The target was an HTH araC/xylS-type domain-containing protein from an Acidobacteriota bacterium.

Target sequence: MDHRVEITIRSMTERMAEPLRMPGLADDVRLSPSRLSHLFIRETGVSPVRYLRMVRLGRAARLLDETVLSVKEVMAVVGCTDPSHFSRDFRRLHGAGPRAYRRRCRGPGRQTASAA

Starting minibinder sequence: QEVEFNENLKEEAPRIVKELLGEFPPAVFEAEHPEKGFLRVELFEEDGYLRAKVIFVSKDGEEEEYNIVLPPEFSDHSVEEAIGFIFLLILED

Folding the sequences together gives this model.
């Protein structure tokens, strides 16, 4: 994989809470936005804008499972600002809305809770 | 709350784990989206990234192939989430 694409993916993963925009991402690797977009699609199969959205939704699911943050707090941590858009996309990706997802992850003991 | 293509993944998950740890290079899943069509997904590692080769067959029977690098946020133990991610990436809004 082109290391400029690797740098871009790392930026998305480590800095997802920030308002990451194509001009800034492209400038970090010394490309135009259009050139980064084409290179990124060629290397990953997905546009940078879509990829960032999916990175954020994936992290949101882990935060819902592993922490006690509210949905609003999870959204802030992952850089999502529109509650309606977030909930809809989260349901599409994970099969349930954010609150239902959390209940499912913390539902009937998947672990050997009876041993503890 | 039910995820219809997740039912297929529940049956395939133990086999997929075995293939990822064993000598079988690709892990293969099949999933059906009720409105969009059918996916066949081959998961493999290359250059330190989890990758998906995806065959999508639309309701009209048209086939498309995608080669996708999955985000590092997606772990091997969450096959259902990887498939959901692939559906969302391929099926534009």
């Amino acid at each position: 994989m082109d290391h400029r694409v690797e740098i871009t993916i790392r930026s998305m993963t480590e800095r997802m809470a920030e308002p990451l925009r194509m001009p800034g991402l492209a400038d970090d690797v010394r490309l135009s936005p259009s050139r980064l977009s084409h290179l990124f699609i060629r290397e990953t199969g997905v546009s940078p804008v879509r990829y960032l959205r999916m990175v954020r939704l994936g992290r949101a699911a882990r935060l819902l499972d592993e922490t006690v943050l509210s949905v609003k707090e999870v959204m802030a941590v992952v850089g999502c600002t529109d509650p309606s858009h977030f909930s809809r996309d989260f349901r599409r990706l994970h099969g349930a809305g954010p609150r239902a997802y959390r209940r499912r992850c913390r539902g009937p003991g998947r672990q050997t809770a009876s041993a503890a | 709350q039910e995820v219809e293509f997740n039912e297929n993944l529940k049956e395939e998950a133990p086999r997929i784990v075995k293939e990822l740890l064993g000598e079988f290079p690709p892990a293969v899943f099949e999933a059906e989206h009720p409105e969009k069509g059918f996916l066949r997904v081959e998961l493999f590692e290359e250059d330190g990234y989890l990758r998906a080769k995806v065959i999508f067959v639309s309701k009209d029977g048209e086939e498309e192939e995608y080669n996708i690098v999955l985000p590092p946020e997606f772990s091997d133990h969450s096959v259902e989430e990887a498939i959901g991610f692939i559906f969302l990436l391929i099926l534009e809004d």

All structures and binding outcomes here are computed predictions, with no experimental measurements behind them.

The first trial put p.Tyr49Ile, p.Phe85Tyr and p.Asp93Leu into the binder, and predicted binding fell sharply. Originally, Tyr49 lay against target Met1 and Glu6, Phe85 against target Met54 and Leu93, and Asp93 just reached target Arg50. The variant could not be placed reliably, so its contacts offered no explanation. The starting design remained the template for further mutation.

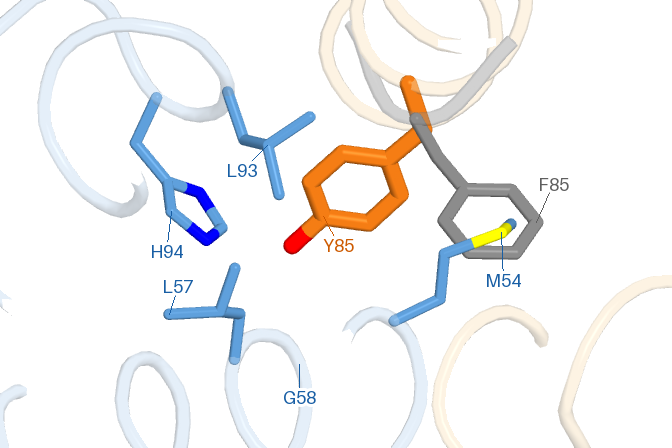
The binder mutation p.Phe85Tyr near target Met54, Leu57 and Leu93, with the old side chain gray, the new one orange and target residues blue. These views use one predicted model apiece and draw its polar contacts as dashes; the description keeps to bonds found in a majority of the models.

With p.Asp93Gln alone, the binder was expected to bind much as before. Both side chains only grazed target Arg50, so the charge apparently contributed little in this design. The template was unchanged.

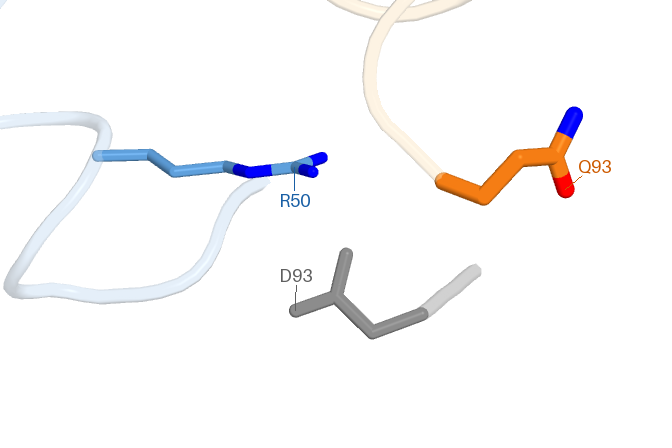
The p.Asp93Gln site beside target Arg50, with the old binder laid onto the new pose.

Together, p.Glu11Gly, p.Leu88Phe, p.Leu89Ala and p.Leu91Glu were predicted to be highly beneficial. In the binder's third helix, Leu88 had touched target Met54, Arg92 and Leu93; the broader phenylalanine also reached Arg50, Arg53, Leu57 and Asp89. Ala89 kept target Met54 but let go of Val46 and Arg50. Glu91 gained a backbone hydrogen bond to target Arg50 and a salt bridge to Arg92, and binder Asp93 now paired with target Arg50. Position 11 stayed off the interface. An aromatic ring in a greasy pocket, with acids along its basic rim, was a plausible explanation, though no mutation was isolated. This became the template.

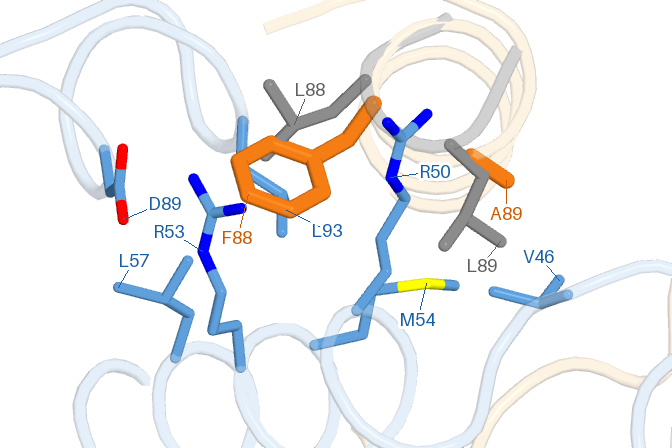
The p.Leu88Phe and p.Leu89Ala sites among target Val46, Arg50, Met54, Leu57 and Leu93.

For p.Glu73Val, p.Gly84Asn and p.Asp93Gln, modelled binding deteriorated. Val73 settled against target Arg59, and Asn84 hydrogen-bonded to the backbone of target Leu93. Gln93, however, gave up the aspartate's salt bridges to target Arg50, Arg53 and Arg92. A mutation that had been harmless earlier may have become costly once that charge had partners.

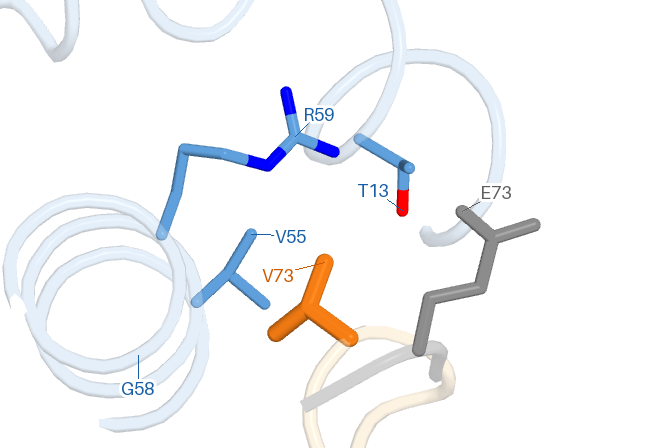
The p.Glu73Val site near target Val55, Gly58 and Arg59.

With p.Glu2Asn, p.Val3Ile, p.Ser75Leu and p.Gly84Asn in place, predicted binding dropped steeply. Asn2 lost the contact with target Arg104, while positions 3 and 75 made none. Asn84 hydrogen-bonded to the backbone of target Arg92 and Leu93, but the binder moved, Phe88 left target Leu57, and binder Val69 and Leu70 lost backbone hydrogen bonds to target Tyr51. Replacing the tiny glycine may have crowded the helix.

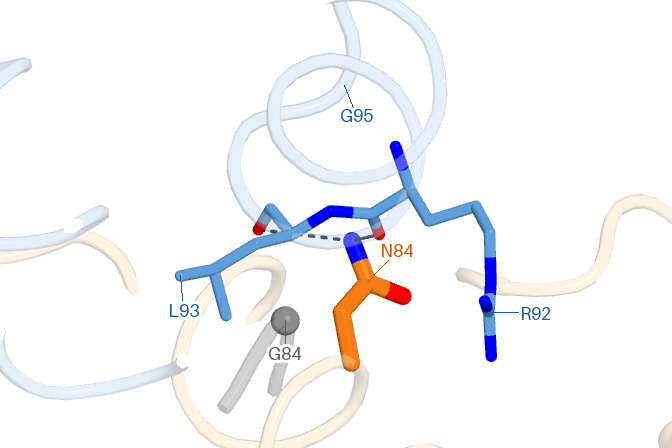
The p.Gly84Asn site beside target Arg92, Leu93 and Gly95.

With p.His77Leu alone, the binder was expected to bind less avidly. Neither residue held a lasting contact with the target. Elsewhere, binder Phe74 gained target Gly58 and binder Val69 lost its hydrogen bond to target Tyr51, which hardly explained the result. The mutation was set aside.

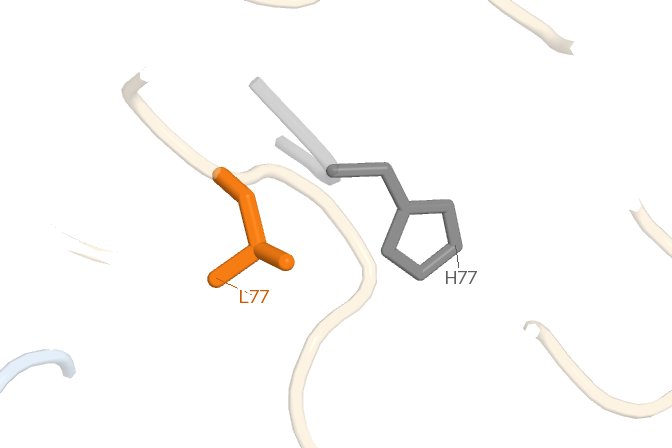
The p.His77Leu site, with no target residue close enough to be drawn.

Combining p.His77Leu with p.Phe85Ala and p.Phe87Tyr was predicted to benefit binding. Ala85 kept target Leu93 but released Met54, and positions 77 and 87 stayed clear of the target. The binder resettled, bringing its Phe74 onto target Met54, Glu73 onto target Gly58 and Pro71 onto target Tyr51. Since Leu77 alone had hurt, the gain presumably required one or both companions, perhaps because the smaller Ala85 made room for the second helix. All three mutations entered the template.

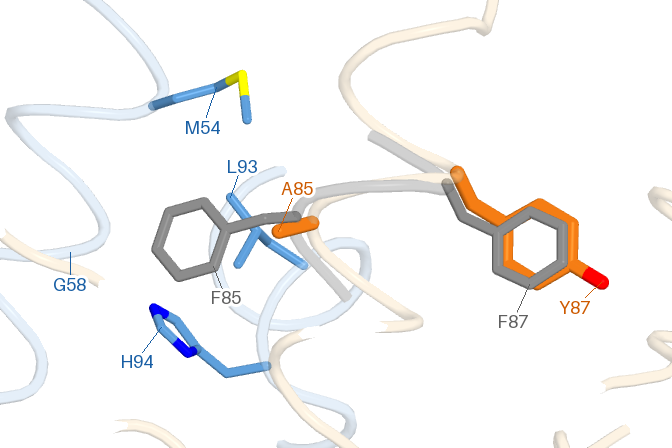
The p.Phe85Ala and p.Phe87Tyr sites near target Met54, Gly58, Leu93 and His94.

For p.Glu81Gln, modelled binding improved. The amide kept the glutamate's hydrogen bonds to target His94 and Tyr101, and now lay against both rings instead of only the tyrosine. A neutral group may be easier to bury there than a carboxylate. Binder Asp76 and Leu77 also reached target Arg62 and Gly58, respectively, and binder Tyr49 hydrogen-bonded to target Glu6. This variant became the template.

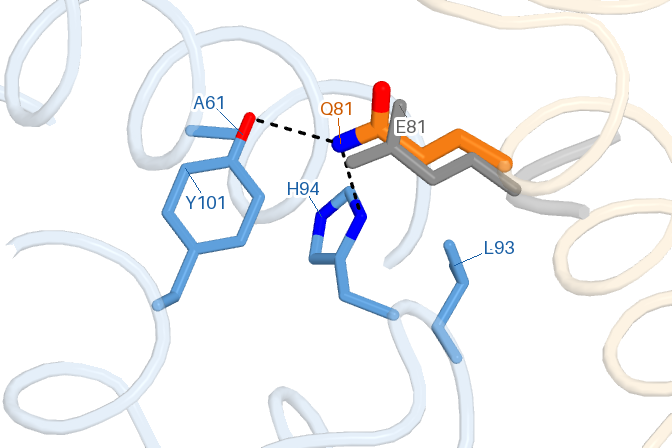
The p.Glu81Gln site among target Ala61, Leu93, His94 and Tyr101.

With p.Leu70Ala in place, predicted binding fell. The leucine had only brushed target Tyr51 and Met54, and the alanine even gained a backbone hydrogen bond to that tyrosine. But binder Asp76 and Leu77 came away from target Gly58, Ala61 and Arg62, suggesting that Leu70 helped position the segment following it.

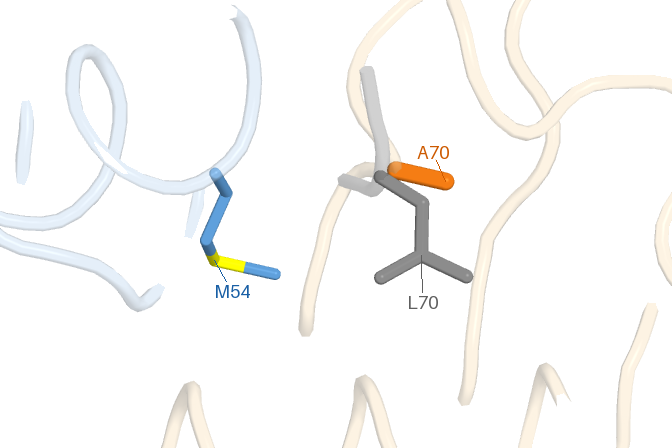
The p.Leu70Ala site near target Met54.

With p.Lys18Arg, p.Glu73Leu, p.Ala85Val and p.Asp93Gln, the binder was expected to bind less avidly. Leu73 touched target Val55 and Arg59 and made a backbone hydrogen bond to Arg62, but could not keep the glutamate's salt bridge to Arg59. Gln93 likewise forfeited those to target Arg50 and Arg53. Val85 still met target Leu93, and position 18 remained uninvolved. The lost charge pairs were the likeliest cost.

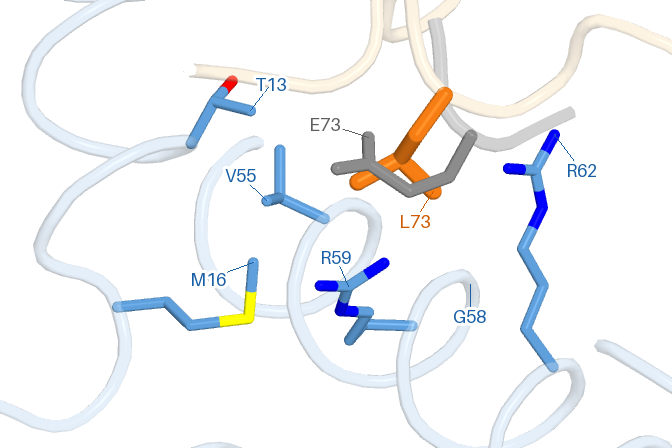
The p.Glu73Leu site near target Val55, Gly58, Arg59 and Arg62.

The mutations p.Lys10Pro, p.Ile68Val and p.Gly84Asn were predicted to be detrimental. Position 10 was off the interface, Val68 skimmed target Thr44 and Val46 as isoleucine had, and Asn84 only brushed target Arg92, Leu93 and Gly95. Binder Asp76 and Leu77 again lost contacts, but the cause was unclear.

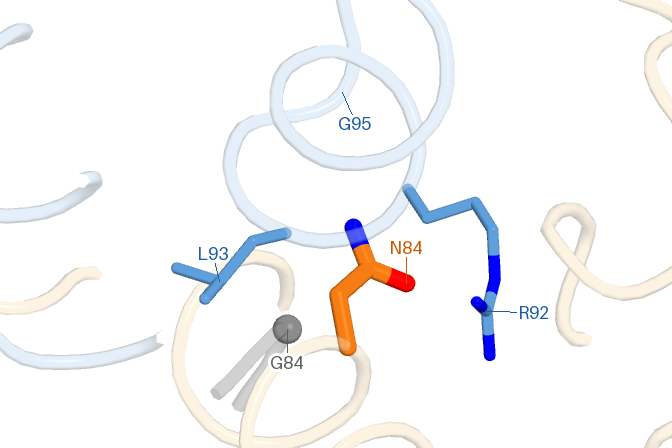
The p.Gly84Asn site next to target Arg92, Leu93 and Gly95.

For p.Ile68Leu, p.Glu73Tyr, p.Ala85Leu and p.Glu92Tyr, modelled binding deteriorated badly. Tyr73 traded the salt bridge to target Arg59 for a hydrogen bond to the backbone of target Met54. Leu68 met target Gly45, Tyr92 grazed target Arg50, and Leu85 reached target Met54 as well as Leu93. Binder Phe74 meanwhile lost target Leu93, so the added bulk may have displaced better contacts than it made.

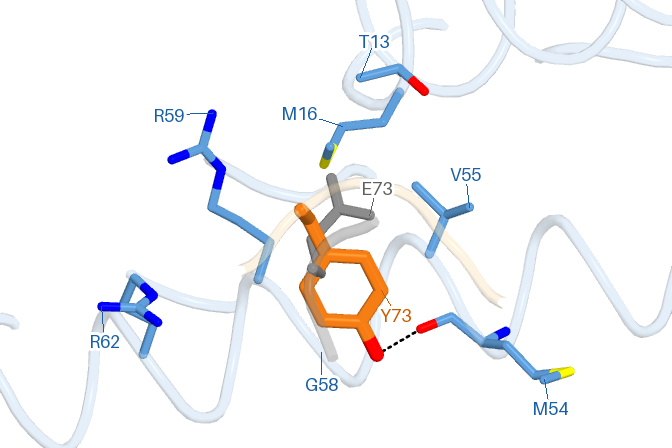
The p.Glu73Tyr site near target Met54, Val55, Gly58 and Arg59.

With p.Glu73Val, p.Ser78Thr and p.Asp93Gln in place, predicted binding declined. Val73 rested on target Val55, Gly58 and Arg59, Gln93 hydrogen-bonded to target Arg92, and position 78 touched nothing on the target. Neutral contacts again seemed poor substitutes for salt bridges, although the two acids were removed together.

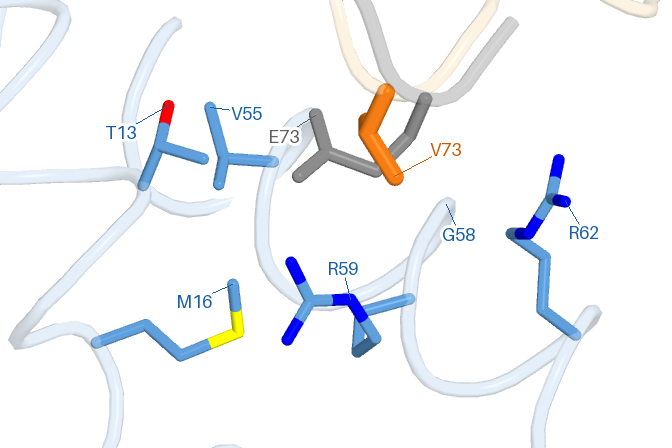
The p.Glu73Val site beside target Val55, Gly58 and Arg59.

With p.Arg51His, p.Gly84Ile and p.Phe88Gln, the binder was expected to bind far less avidly. His51 lost a marginal contact with target Met1, and Ile84 leaned on target Leu93. Gln88 kept target Leu93 and hydrogen-bonded to the backbone of Arg92, but abandoned the rest of the pocket, including Met54 and Leu57. A smaller, polar side chain probably could not replace the buried ring.

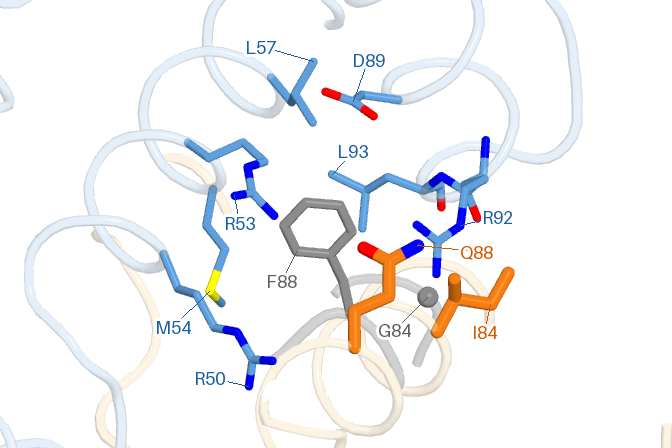
The p.Phe88Gln and p.Gly84Ile sites among target Arg50, Met54, Leu57, Arg92 and Leu93.

Together, p.Lys18Arg, p.Lys36Arg, p.Phe74Ile and p.Asp93Ser were predicted to be detrimental. Arg18 made no contact, while Arg36 hydrogen-bonded to the backbone of target Arg92 but brought two positive charges close. Ile74 kept target Leu93 and lost Gly58, whose lack of a side chain leaves room for a flat ring. Ser93 lost the salt bridges to target Arg50 and Arg53. Any of these last three changes could have contributed.

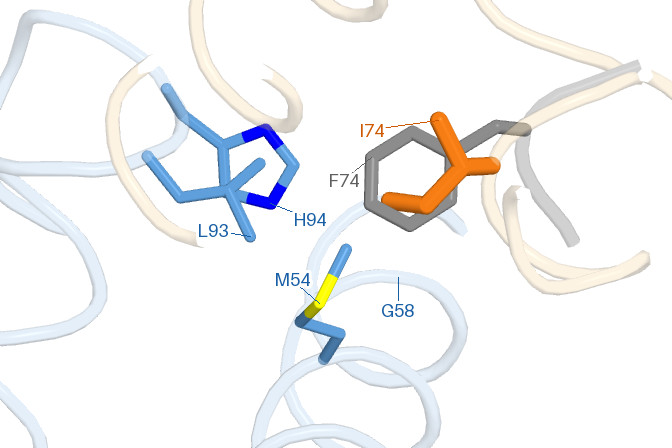
The p.Phe74Ile site near target Met54, Gly58, Leu93 and His94.

For p.Ile68Ser alone, modelled binding deteriorated severely. Both residues only skimmed target Thr44 and Val46, with serine also brushing Gly45, yet the distant binder Asp76 and Leu77 lost contacts. The direct contacts did not explain such a loss; the hydrophobic, beta-branched isoleucine may have supported the binder's own sheet and core.

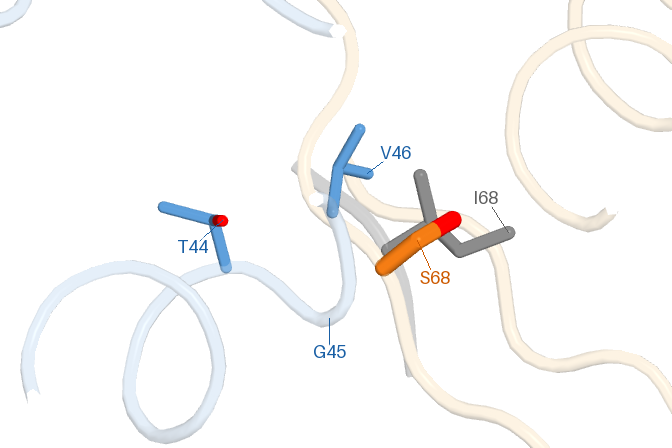
The p.Ile68Ser site beside target Thr44, Gly45 and Val46.

With p.Ile68Glu, p.Pro72Glu, p.Ala89Asp and p.Glu92Ile in place, predicted binding plunged. No dependable complex emerged, so new contacts could not be read. In the template, Ala89 touched target Met54, Ile68 and Pro72 made only glancing contacts, and Glu92 made none. Charges at the nonpolar positions may have disturbed either the fold or the interface.

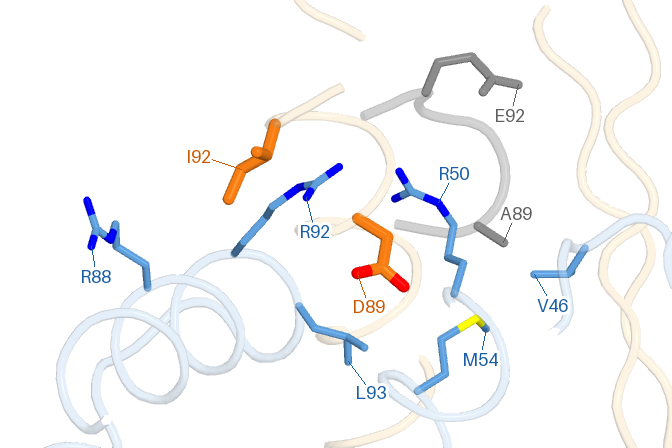
The p.Ala89Asp and p.Glu92Ile sites near target Val46, Arg50, Met54 and Arg92, with the variant laid onto the earlier design's pose.

With p.Tyr49Phe, p.Val69Thr, p.Tyr87Phe and p.Phe88Met, the binder was expected to bind less avidly. Phe49 added target Ile9 but lacked the hydroxyl for bonding to target Glu6. Thr69 preserved the backbone pairing with target Thr44, and position 87 remained uninvolved. Met88 kept the pocket's hydrophobic residues but lost target Arg50, Arg53 and Arg92, suggesting that a flexible chain covered the rim less well than a ring.

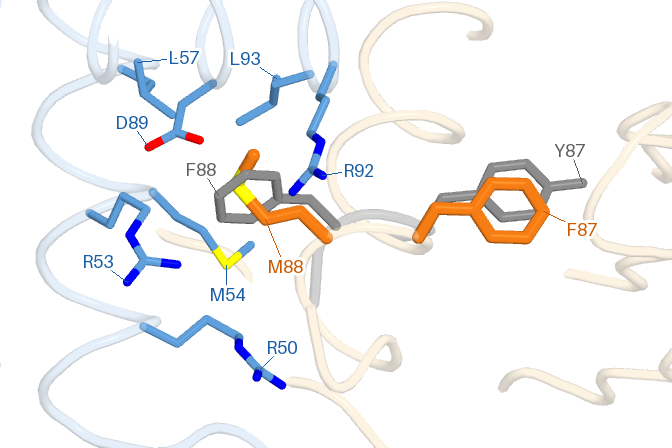
The p.Phe88Met and p.Tyr87Phe sites near target Arg50, Arg53, Met54, Leu57 and Arg92.

The mutations p.Lys36Tyr, p.Val69Thr, p.Leu70Ile and p.Phe88Leu were predicted to be strongly detrimental. Tyr36 lost a faint contact with target Arg92, Thr69 kept target Thr44 but lost Met1, and Ile70 only grazed target Tyr51. Leu88 reached just target Met54 and Leu93, again pointing to an underfilled pocket, though the other mutations may have shared the blame.

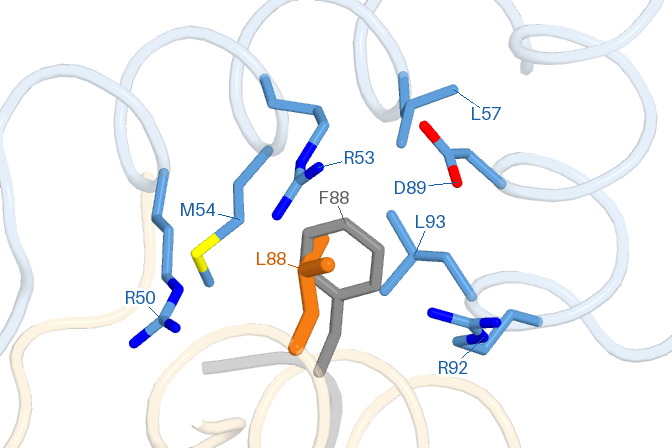
The p.Phe88Leu site among target Arg50, Met54, Leu57, Arg92 and Leu93.

The best design was therefore the template from the eighth trial, carrying p.Glu11Gly, p.His77Leu, p.Glu81Gln, p.Phe85Ala, p.Phe87Tyr, p.Leu88Phe, p.Leu89Ala and p.Leu91Glu. Its interface was modelled with confidence, and it was predicted to bind far better than the starting design.

Final sequence: QEVEFNENLKGEAPRIVKELLGEFPPAVFEAEHPEKGFLRVELFEEDGYLRAKVIFVSKDGEEEEYNIVLPPEFSDLSVEQAIGAIYFAIEED

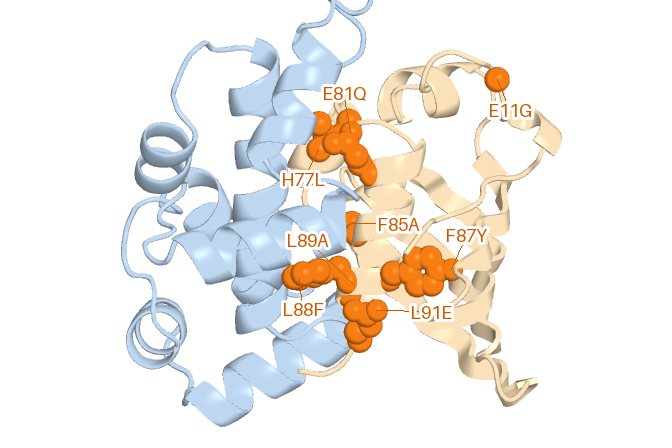
The final complex, with the target pale blue, the binder pale orange and side chains that differ from the start as orange spheres.

The predictions favored a phenylalanine at binder position 88, filling the pocket lined by target Met54, Leu57 and Leu93, with small residues at binder positions 84, 85 and 89 around it. They favored acids at binder positions 91 and 93 facing target Arg50, Arg53 and Arg92, and at 73 and 76 facing target Arg59 and Arg62, but a neutral amide at 81 against target His94 and Tyr101. Binder Phe74 and Leu77 covered the surface around target Gly58, and binder Pro71 rested on target Tyr51, Met54 and Val55. At the other end, binder Val69 paired its backbone with target Thr44, and binder Tyr49 hydrogen-bonded to target Glu6.

The predictions disfavored variants that replaced the ring at 88, enlarged 84 or the alanine at 85, or removed paired acids, although those mutations always came with others. Single mutations argued directly against a small polar residue at binder position 68 and against trimming Leu70, even though both positions made only slight contact with the target.